The target is a hemerythrin-like domain-containing protein from unclassified Thermoplasmatales.

Target sequence: MEEPISAEHSELMTLLYTAEQESHDNSGVIKEVASVFSGHADREEETLVPVLGFMKEWFSGSKQVDVSFLKAKANEFRLEVGTMINEHAQILKLFDEMSTGGEKDACLLSNLRKFMKRHSVIEEYYFYPMATYACKIIDGL

Starting nanobody sequence: EVQLVESGGGLVQAGGSLRLSCVASGIILSKSPIAWYRQPPGNERDWVATINRRWKGYADSVKGRFTVSRDNAKNTLYLQMNSLEPEDTATYYCWDRNSEIWGQGTLVTVSS

Here is the predicted structure of the unmutated complex.
Amino acid sequence: MEEPISAEHSELMTLLYTAEQESHDNSGVIKEVASVFSGHADREEETLVPVLGFMKEWFSGSKQVDVSFLKAKANEFRLEVGTMINEHAQILKLFDEMSTGGEKDACLLSNLRKFMKRHSVIEEYYFYPMATYACKIIDGL
Amino acid sequence: EVQLVESGGGLVQAGGSLRLSCVASGIILSKSPIAWYRQPPGNERDWVATINRRWKGYADSVKGRFTVSRDNAKNTLYLQMNSLEPEDTATYYCWDRNSEIWGQGTLVTVSS
């Protein structure tokens, strides 16, 4: 679970940097998307990923957990999840501001928007609720 | 003022390796996206790689051969270039994406 989230972050960042370099008309807006998304991804790596990683350790039979660390990460996740949801909305709105005509990499930008939307939906519908539940388990430690 | 100073360029035989450095002042590299670009003789600058905290991107022409990294304690960006080819001959620049400041460049010549 942890690895797939980080892999998507890396792939999306690579695609955003590539699109920024290659875009004729949208480089400035793509730069802003990359800026918002990199901060969003960092926030998830620092909060969401450790909280979800606890569930992997708990069900694998390993009982070597740092309770103090996990409780801190659970608190941070609860404080940040609203911001992370707002960042998803902000990114998609920025895609709506991009020019649609004359752009030679319009297919790349359309695919990138779809990938970003799917990433956001999966997180809001599955990963954030799962992490919220994991936070309740961590609280009881 | 933001200032970027590249070093580590030189003459190397094809198949060889070089490590470029970019020392920054006036910015904290761990908080700013920094890129490597290169300008082949008689050509325009081409994007090579970008690093932002832990996220990295590479141009297709260098994937698998070049690695960008950062030493936050030294406020220094690195470009490790392996399996160099004559087509990699260029002046290499670092570029701070937030301030849009360029370094002065360091020349890499790859002989066949």

All structures here are modeled, and every effect on binding is an estimate that has not been tested by experiment.

## Design 1: L29V and G57V

The nanobody takes L29V in CDR1 and G57V in CDR2, and the pair is predicted to improve binding greatly. The starting design cannot be placed reliably on the target, whereas this one docks with V57 against the target's M13, T14 and Y17. Valine offers this helical patch a nonpolar surface that glycine lacks. V29 makes no lasting contact, but the mutations arrive together, so neither can claim the gain alone. Both carry forward as the running best.

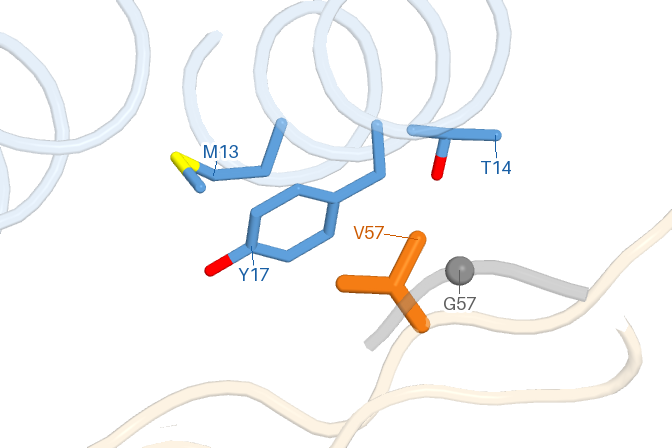
G57V, with the old residue in gray, the new one in orange and target residues M13, T14 and Y17 in blue. These views use one predicted model apiece and draw its polar contacts as dashes; the text counts only contacts that most of the models share.

## Design 2: W55Y

W55Y, in CDR2, is predicted to impair binding and is dropped. The tryptophan lies across the target's H9, S10, M13, S38, A41, D42 and E45. Tyrosine still rests on H9 and A41 and hydrogen-bonds to E45, while the binder's R53 gains a salt bridge to target E46. The new polar contacts apparently cannot replace the coverage of the larger ring.

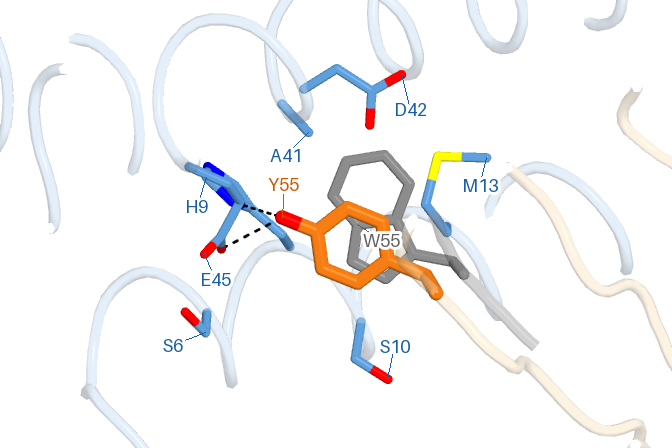
W55Y with target residues S6, H9, S10, M13, A41, D42 and E45.

## Design 3: R54S

The CDR2 mutation R54S is predicted to destabilize the complex severely, so arginine stays. It lies along an acidic patch of the target, D42, E45 and E46, forming salt bridges with D42 and E46. Serine hydrogen-bonds to those same partners, but is uncharged and probably too small to cover the patch well. In the binder's framework, Y37 lets go of target Q21, and W47 shifts onto target T14 while its backbone hydrogen-bonds to Q21.

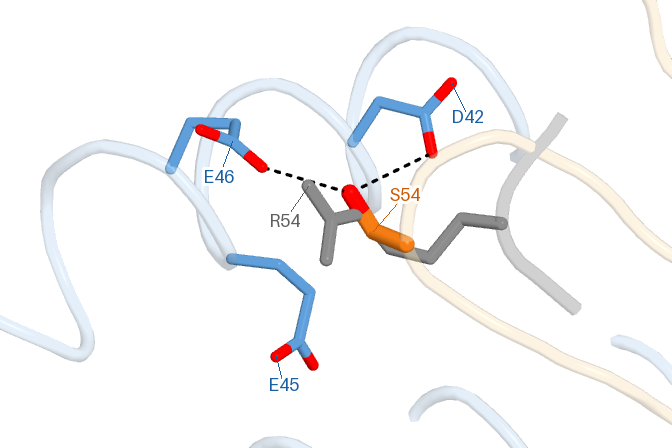
R54S beside the target's D42, E45 and E46.

## Design 4: R97E

With R97E in CDR3, the design is far inferior by the score and is discarded. The arginine forms a salt bridge with the target's E20, leans on its Y17 and K31, and hydrogen-bonds to its K31 and S35. With glutamate, no dependable binding mode emerges. A likely cause is that the reversed charge turns attraction to E20 into repulsion.

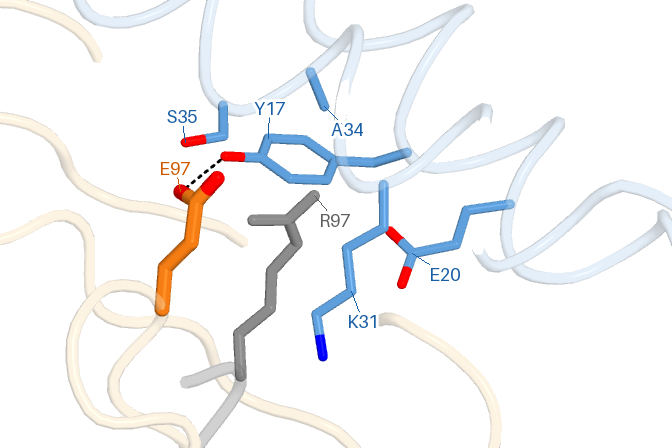
R97E with target residues Y17, E20, K31, A34 and S35.

## Design 5: R54H

R54H is predicted to be neutral, leaving the running best unchanged. Histidine gives up the salt bridges but still lies against the target's D42, E45 and E46, with a hydrogen bond to E46. The framework contacts shift just as they do with serine, so that shift is unlikely to explain serine's penalty. A sizable polar side chain seems able to serve here even without an ion pair.

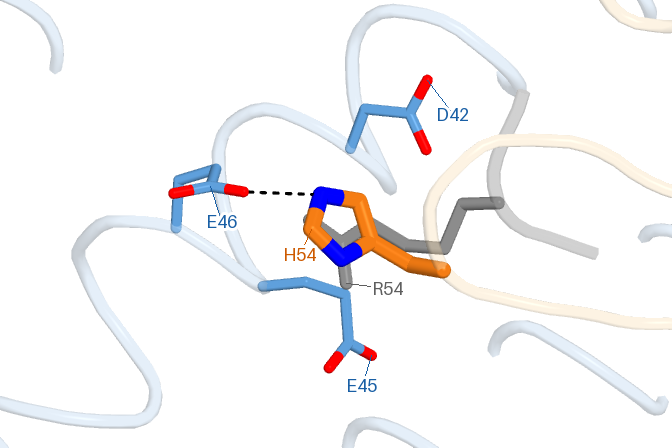
R54H beside the target's D42, E45 and E46.

## Design 6: N52D

In CDR2, N52D is predicted to stabilize the complex, and it joins the running best. Aspartate keeps asparagine's hydrogen bonds to the target's Y17 and S38 and also settles against Y17. Next door, the binder's R53 gains a hydrogen bond to target S38 and contact with target D42, although the binder's Y37, W55 and V57 each lose some packing. The carboxylate may be the better acceptor for these hydroxyl groups, and may help position R53.

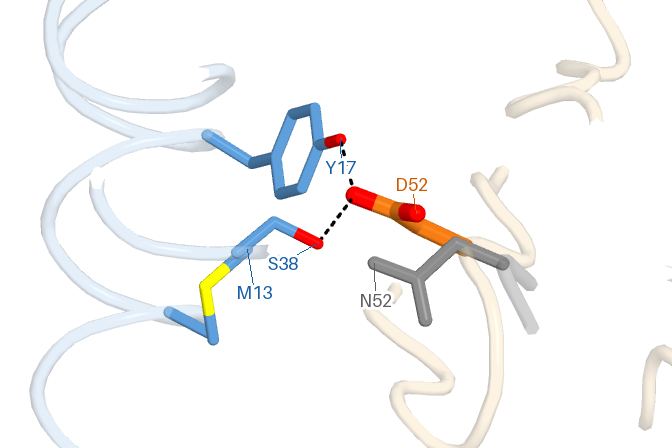
N52D with target residues M13, Y17 and S38.

## Design 7: K56T

K56T, also in CDR2, is predicted to be beneficial and is carried forward. Neither lysine nor threonine touches the target consistently. The binder's neighboring W55 trades contact with target E45 for contact with D42, which could reflect a small adjustment of the loop, but the contacts do not really explain the gain.

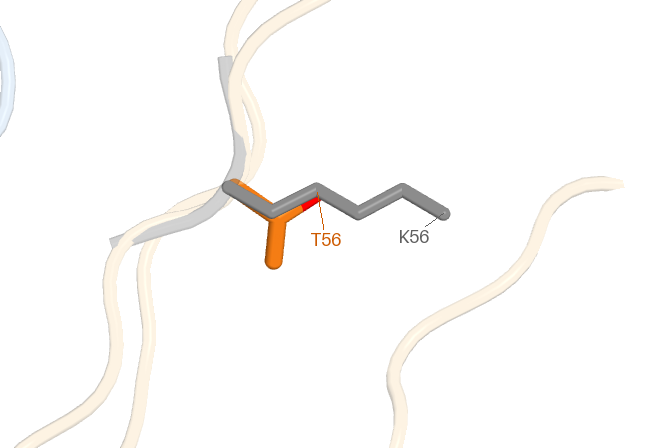
K56T, with no target residue near enough to be drawn.

## Design 8: T50V and D52L

Together, the CDR2 mutations T50V and D52L are predicted to be strongly deleterious, and neither is kept. In the running best, T50 rests on the target's Y17, and D52 hydrogen-bonds to its Y17 and S38. The variant has no convincing docked position. Leucine cannot make those hydrogen bonds, which is a plausible cause, though its effect cannot be separated from the loss of the threonine hydroxyl.

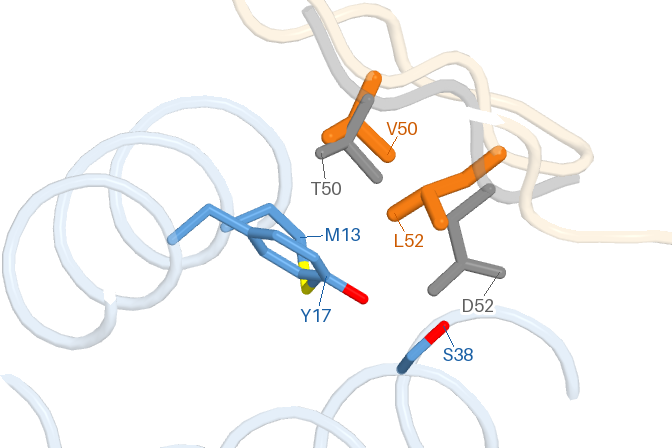
T50V and D52L with target residues M13, Y17 and S38.

## Design 9: W95Y

The CDR3 mutation W95Y is predicted to leave binding essentially unchanged and is not adopted. Either ring only grazes the target's K31. The exchange that is costly at binder position 55 is thus tolerated here, presumably because so little of this side chain meets the target.

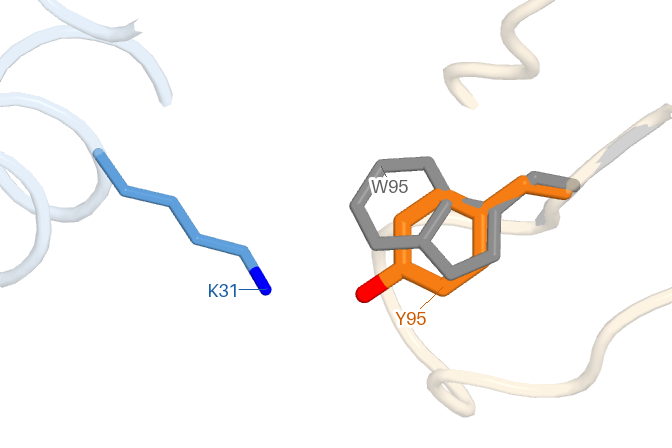
W95Y near the target's K31.

## Design 10: R54F and R97N

Combining R54F in CDR2 with R97N in CDR3 is predicted to impair binding severely, so the running best stands. The pair removes the salt bridges from R54 to the target's D42 and E46 and from R97 to its E20, and the nanobody's placement becomes uncertain. Losing positive charge at both acidic sites may be too much, but the share of each mutation is unknown.

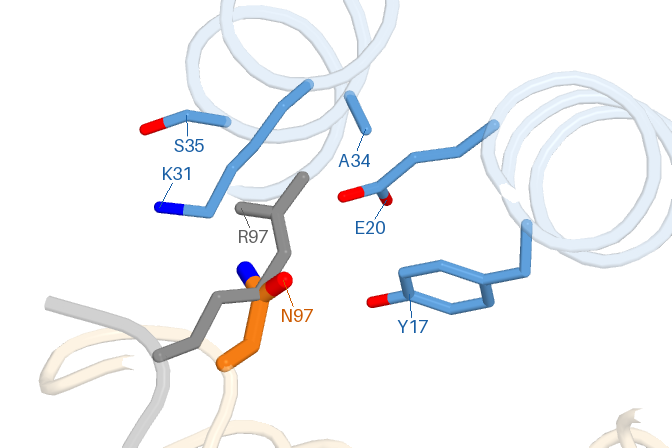
R97N with target residues Y17, E20, K31, A34 and S35.

## Design 11: W55T

W55T is far inferior by the score and is set aside. Tryptophan here covers the target's H9, S10, M13, A41 and D42, while threonine only touches M13 and T14 and hydrogen-bonds to S10. Its neighbors change partners too: the binder's R54 leaves the acidic patch for target E2 and S6, and the binder's R53 pairs with target E45. This suggests that the large ring also holds CDR2 in register.

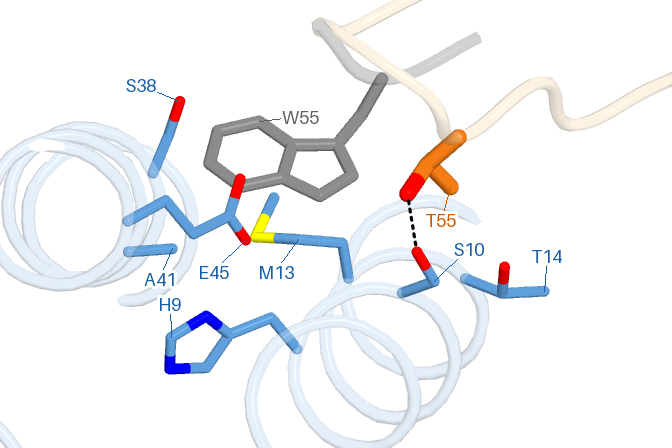
W55T with target residues H9, S10, M13, T14, S38, A41 and E45.

## Design 12: R97W

Introducing R97W is predicted to destabilize the complex greatly, and arginine is retained. Tryptophan lies against the target's Y17, E20 and K31, and its backbone still hydrogen-bonds to K31. Gone are the salt bridge to E20 and the hydrogen bonds to target S35 and the K31 backbone. Filling the space appears to be a poor substitute for the charge and donors of a guanidinium group.

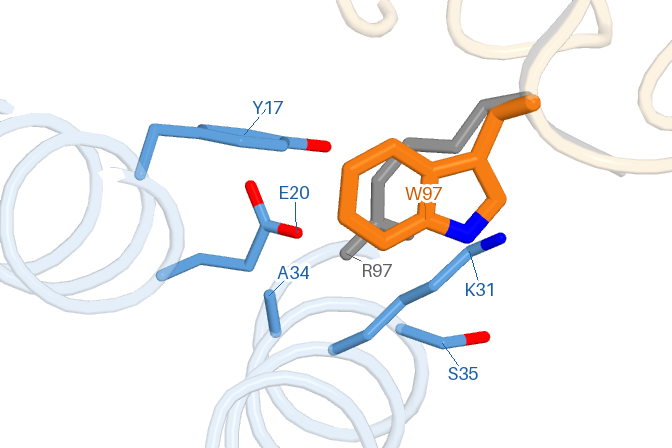
R97W with target residues Y17, E20, K31, A34 and S35.

## Design 13: R54I

R54I is predicted to be highly deleterious and goes no further. The salt bridges to the target's D42 and E46 disappear, and isoleucine merely brushes its E45. Unlike histidine, this branched hydrocarbon has no hydrogen bond to offer a carboxylate, which probably accounts for the difference.

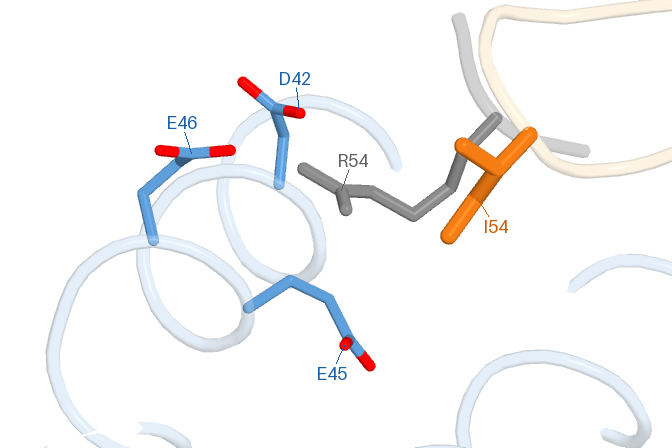
R54I beside the target's D42, E45 and E46.

## Design 14: T50W and D52R

The design carrying T50W and D52R is much inferior by the score, and both mutations are dropped. No trustworthy complex is modeled, so the new contacts cannot be read. The original residues are compact and sit directly against the target's Y17, with aspartate also bonded to its S38. Bulky replacements could crowd this spot, and arginine cannot act as an acceptor, but either mutation might be responsible.

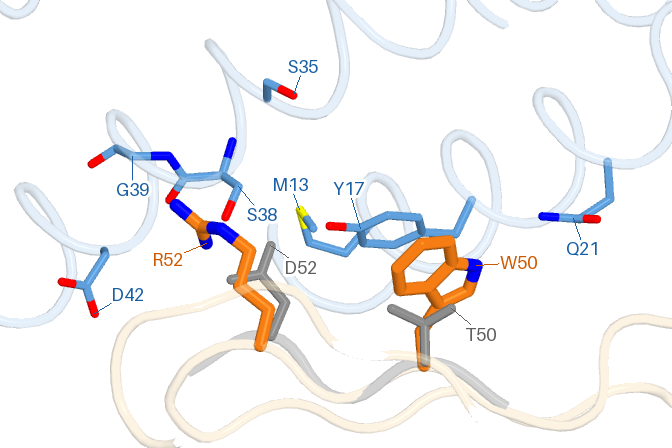
T50W and D52R laid onto the earlier design's pose, with target residues M13, Y17, Q21, S35, S38, G39 and D42.

## Design 15: R53K

R53K, in CDR2, comes out about level by the score, so the running best keeps arginine. Lysine preserves the hydrogen bond to the target's S38 and still lies against its D42, though without the salt bridge. The binder's D52 also picks up contact with target M13. This ion pair looks dispensable when a long, basic donor remains.

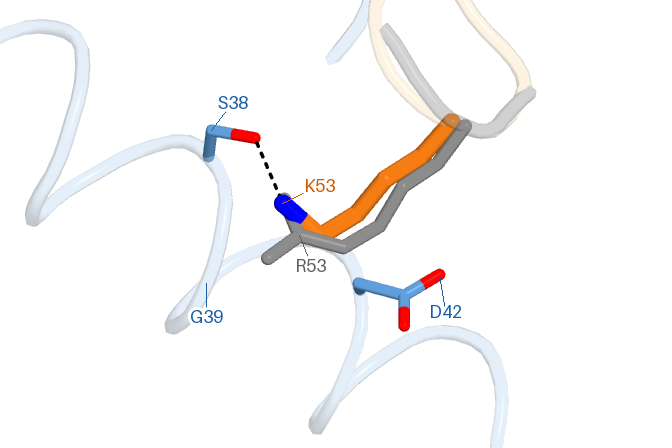
R53K with target residues S38, G39 and D42.

## Design 16: R53L and V57H

Pairing R53L with V57H is predicted to impair binding sharply, and neither is retained. Leucine stays against the target's S38 and D42 but loses the hydrogen bond and salt bridge. Histidine touches the target's T14 and Y17, as valine does, and the binder's W55 shifts from target D42 toward E45. The penalty could come from a nonpolar group beside a carboxylate, a polar ring at valine's site, or both.

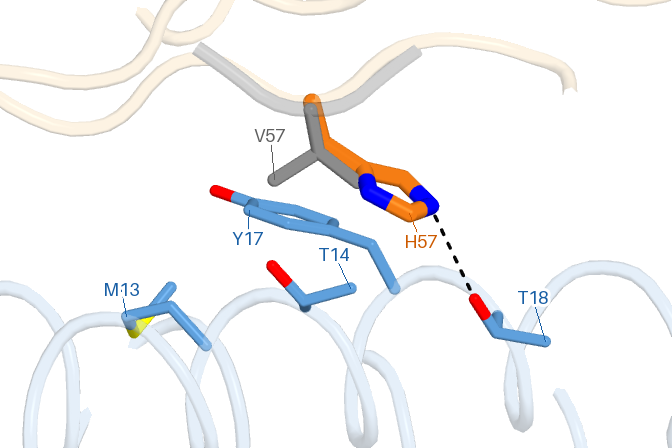
V57H with target residues M13, T14, Y17 and T18.

## Design 17: R97K

R97K is predicted to destabilize the complex and is not taken up. Lysine keeps the salt bridge to the target's E20 and the hydrogen bond to the backbone of its K31. It loses contact with target Y17 and S35, and its own backbone no longer bonds to K31. The penalty is smaller than with glutamate or tryptophan, suggesting that charge does part of the job and arginine's broad, hydrogen-bonding head adds to it.

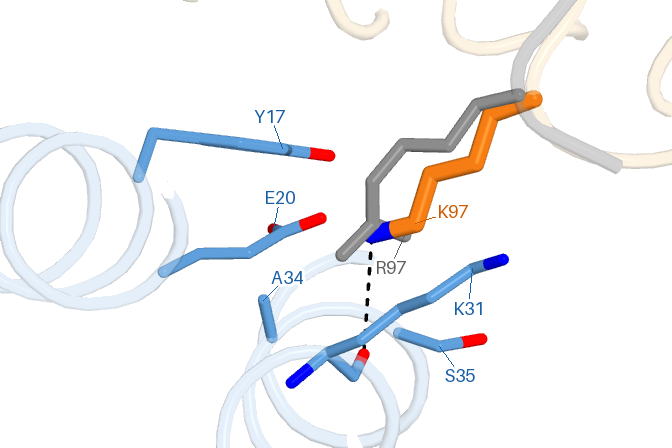
R97K with target residues Y17, E20, K31, A34 and S35.

## Design 18: D52G and R97Y

D52G and R97Y together are predicted to be strongly deleterious, and the running best is unchanged. The nanobody no longer finds a well-defined position. Glycine has no side chain to bond with the target's Y17 and S38, and tyrosine has no positive charge for its E20. Either loss could matter, and this design does not distinguish them.

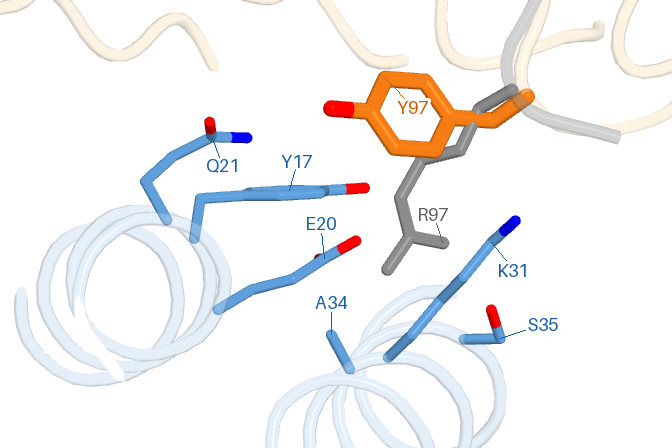
R97Y laid onto the earlier design's pose, with target residues Y17, E20, Q21, K31, A34 and S35.

## What the predictions favor

The best overall is design 7, carrying L29V, N52D, K56T and G57V. It is far superior to the start by the score, and its interface is modeled with confidence.

Final nanobody sequence: EVQLVESGGGLVQAGGSLRLSCVASGIIVSKSPIAWYRQPPGNERDWVATIDRRWTVYADSVKGRFTVSRDNAKNTLYLQMNSLEPEDTATYYCWDRNSEIWGQGTLVTVSS

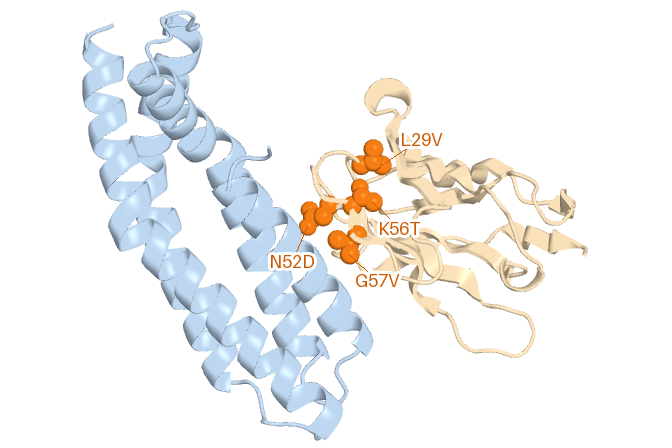
The final complex, with the target in pale blue, the binder in pale orange and side chains that differ from the start as orange spheres.

The predictions favor a binder that meets these helices mainly through CDR2 and CDR3's R97. Position 97 does best with arginine, which reaches the target's E20, Y17, K31 and S35 at once, and even lysine falls short. Position 55 favors tryptophan, spanning the target's H9, S10, M13, A41 and D42. Position 54 calls for a sizable polar side chain against the target's D42, E45 and E46, with arginine retained and histidine comparable where it is tried.

Around the target's Y17, the favored binder residues are compact: aspartate at 52 to accept hydrogen bonds, with threonine at 50 and valine at 57, although those two are never varied alone. Position 53 accepts arginine or lysine beside the target's S38 and D42. The binder's Y37 and W47 meet target Q21, and its E100 pairs with target K31, but their importance is untested. Threonine is preferred to lysine at 56 despite making no steady contact, and 95 takes tryptophan or tyrosine.

The changes to avoid, by these predictions, are removing or reversing the charge at 97, shrinking the ring at 55, and putting a tiny or nonpolar residue at 54. The paired mutations also argue, less directly, against crowding 50 and 52 or stripping the hydrogen-bonding groups from 52 and 53.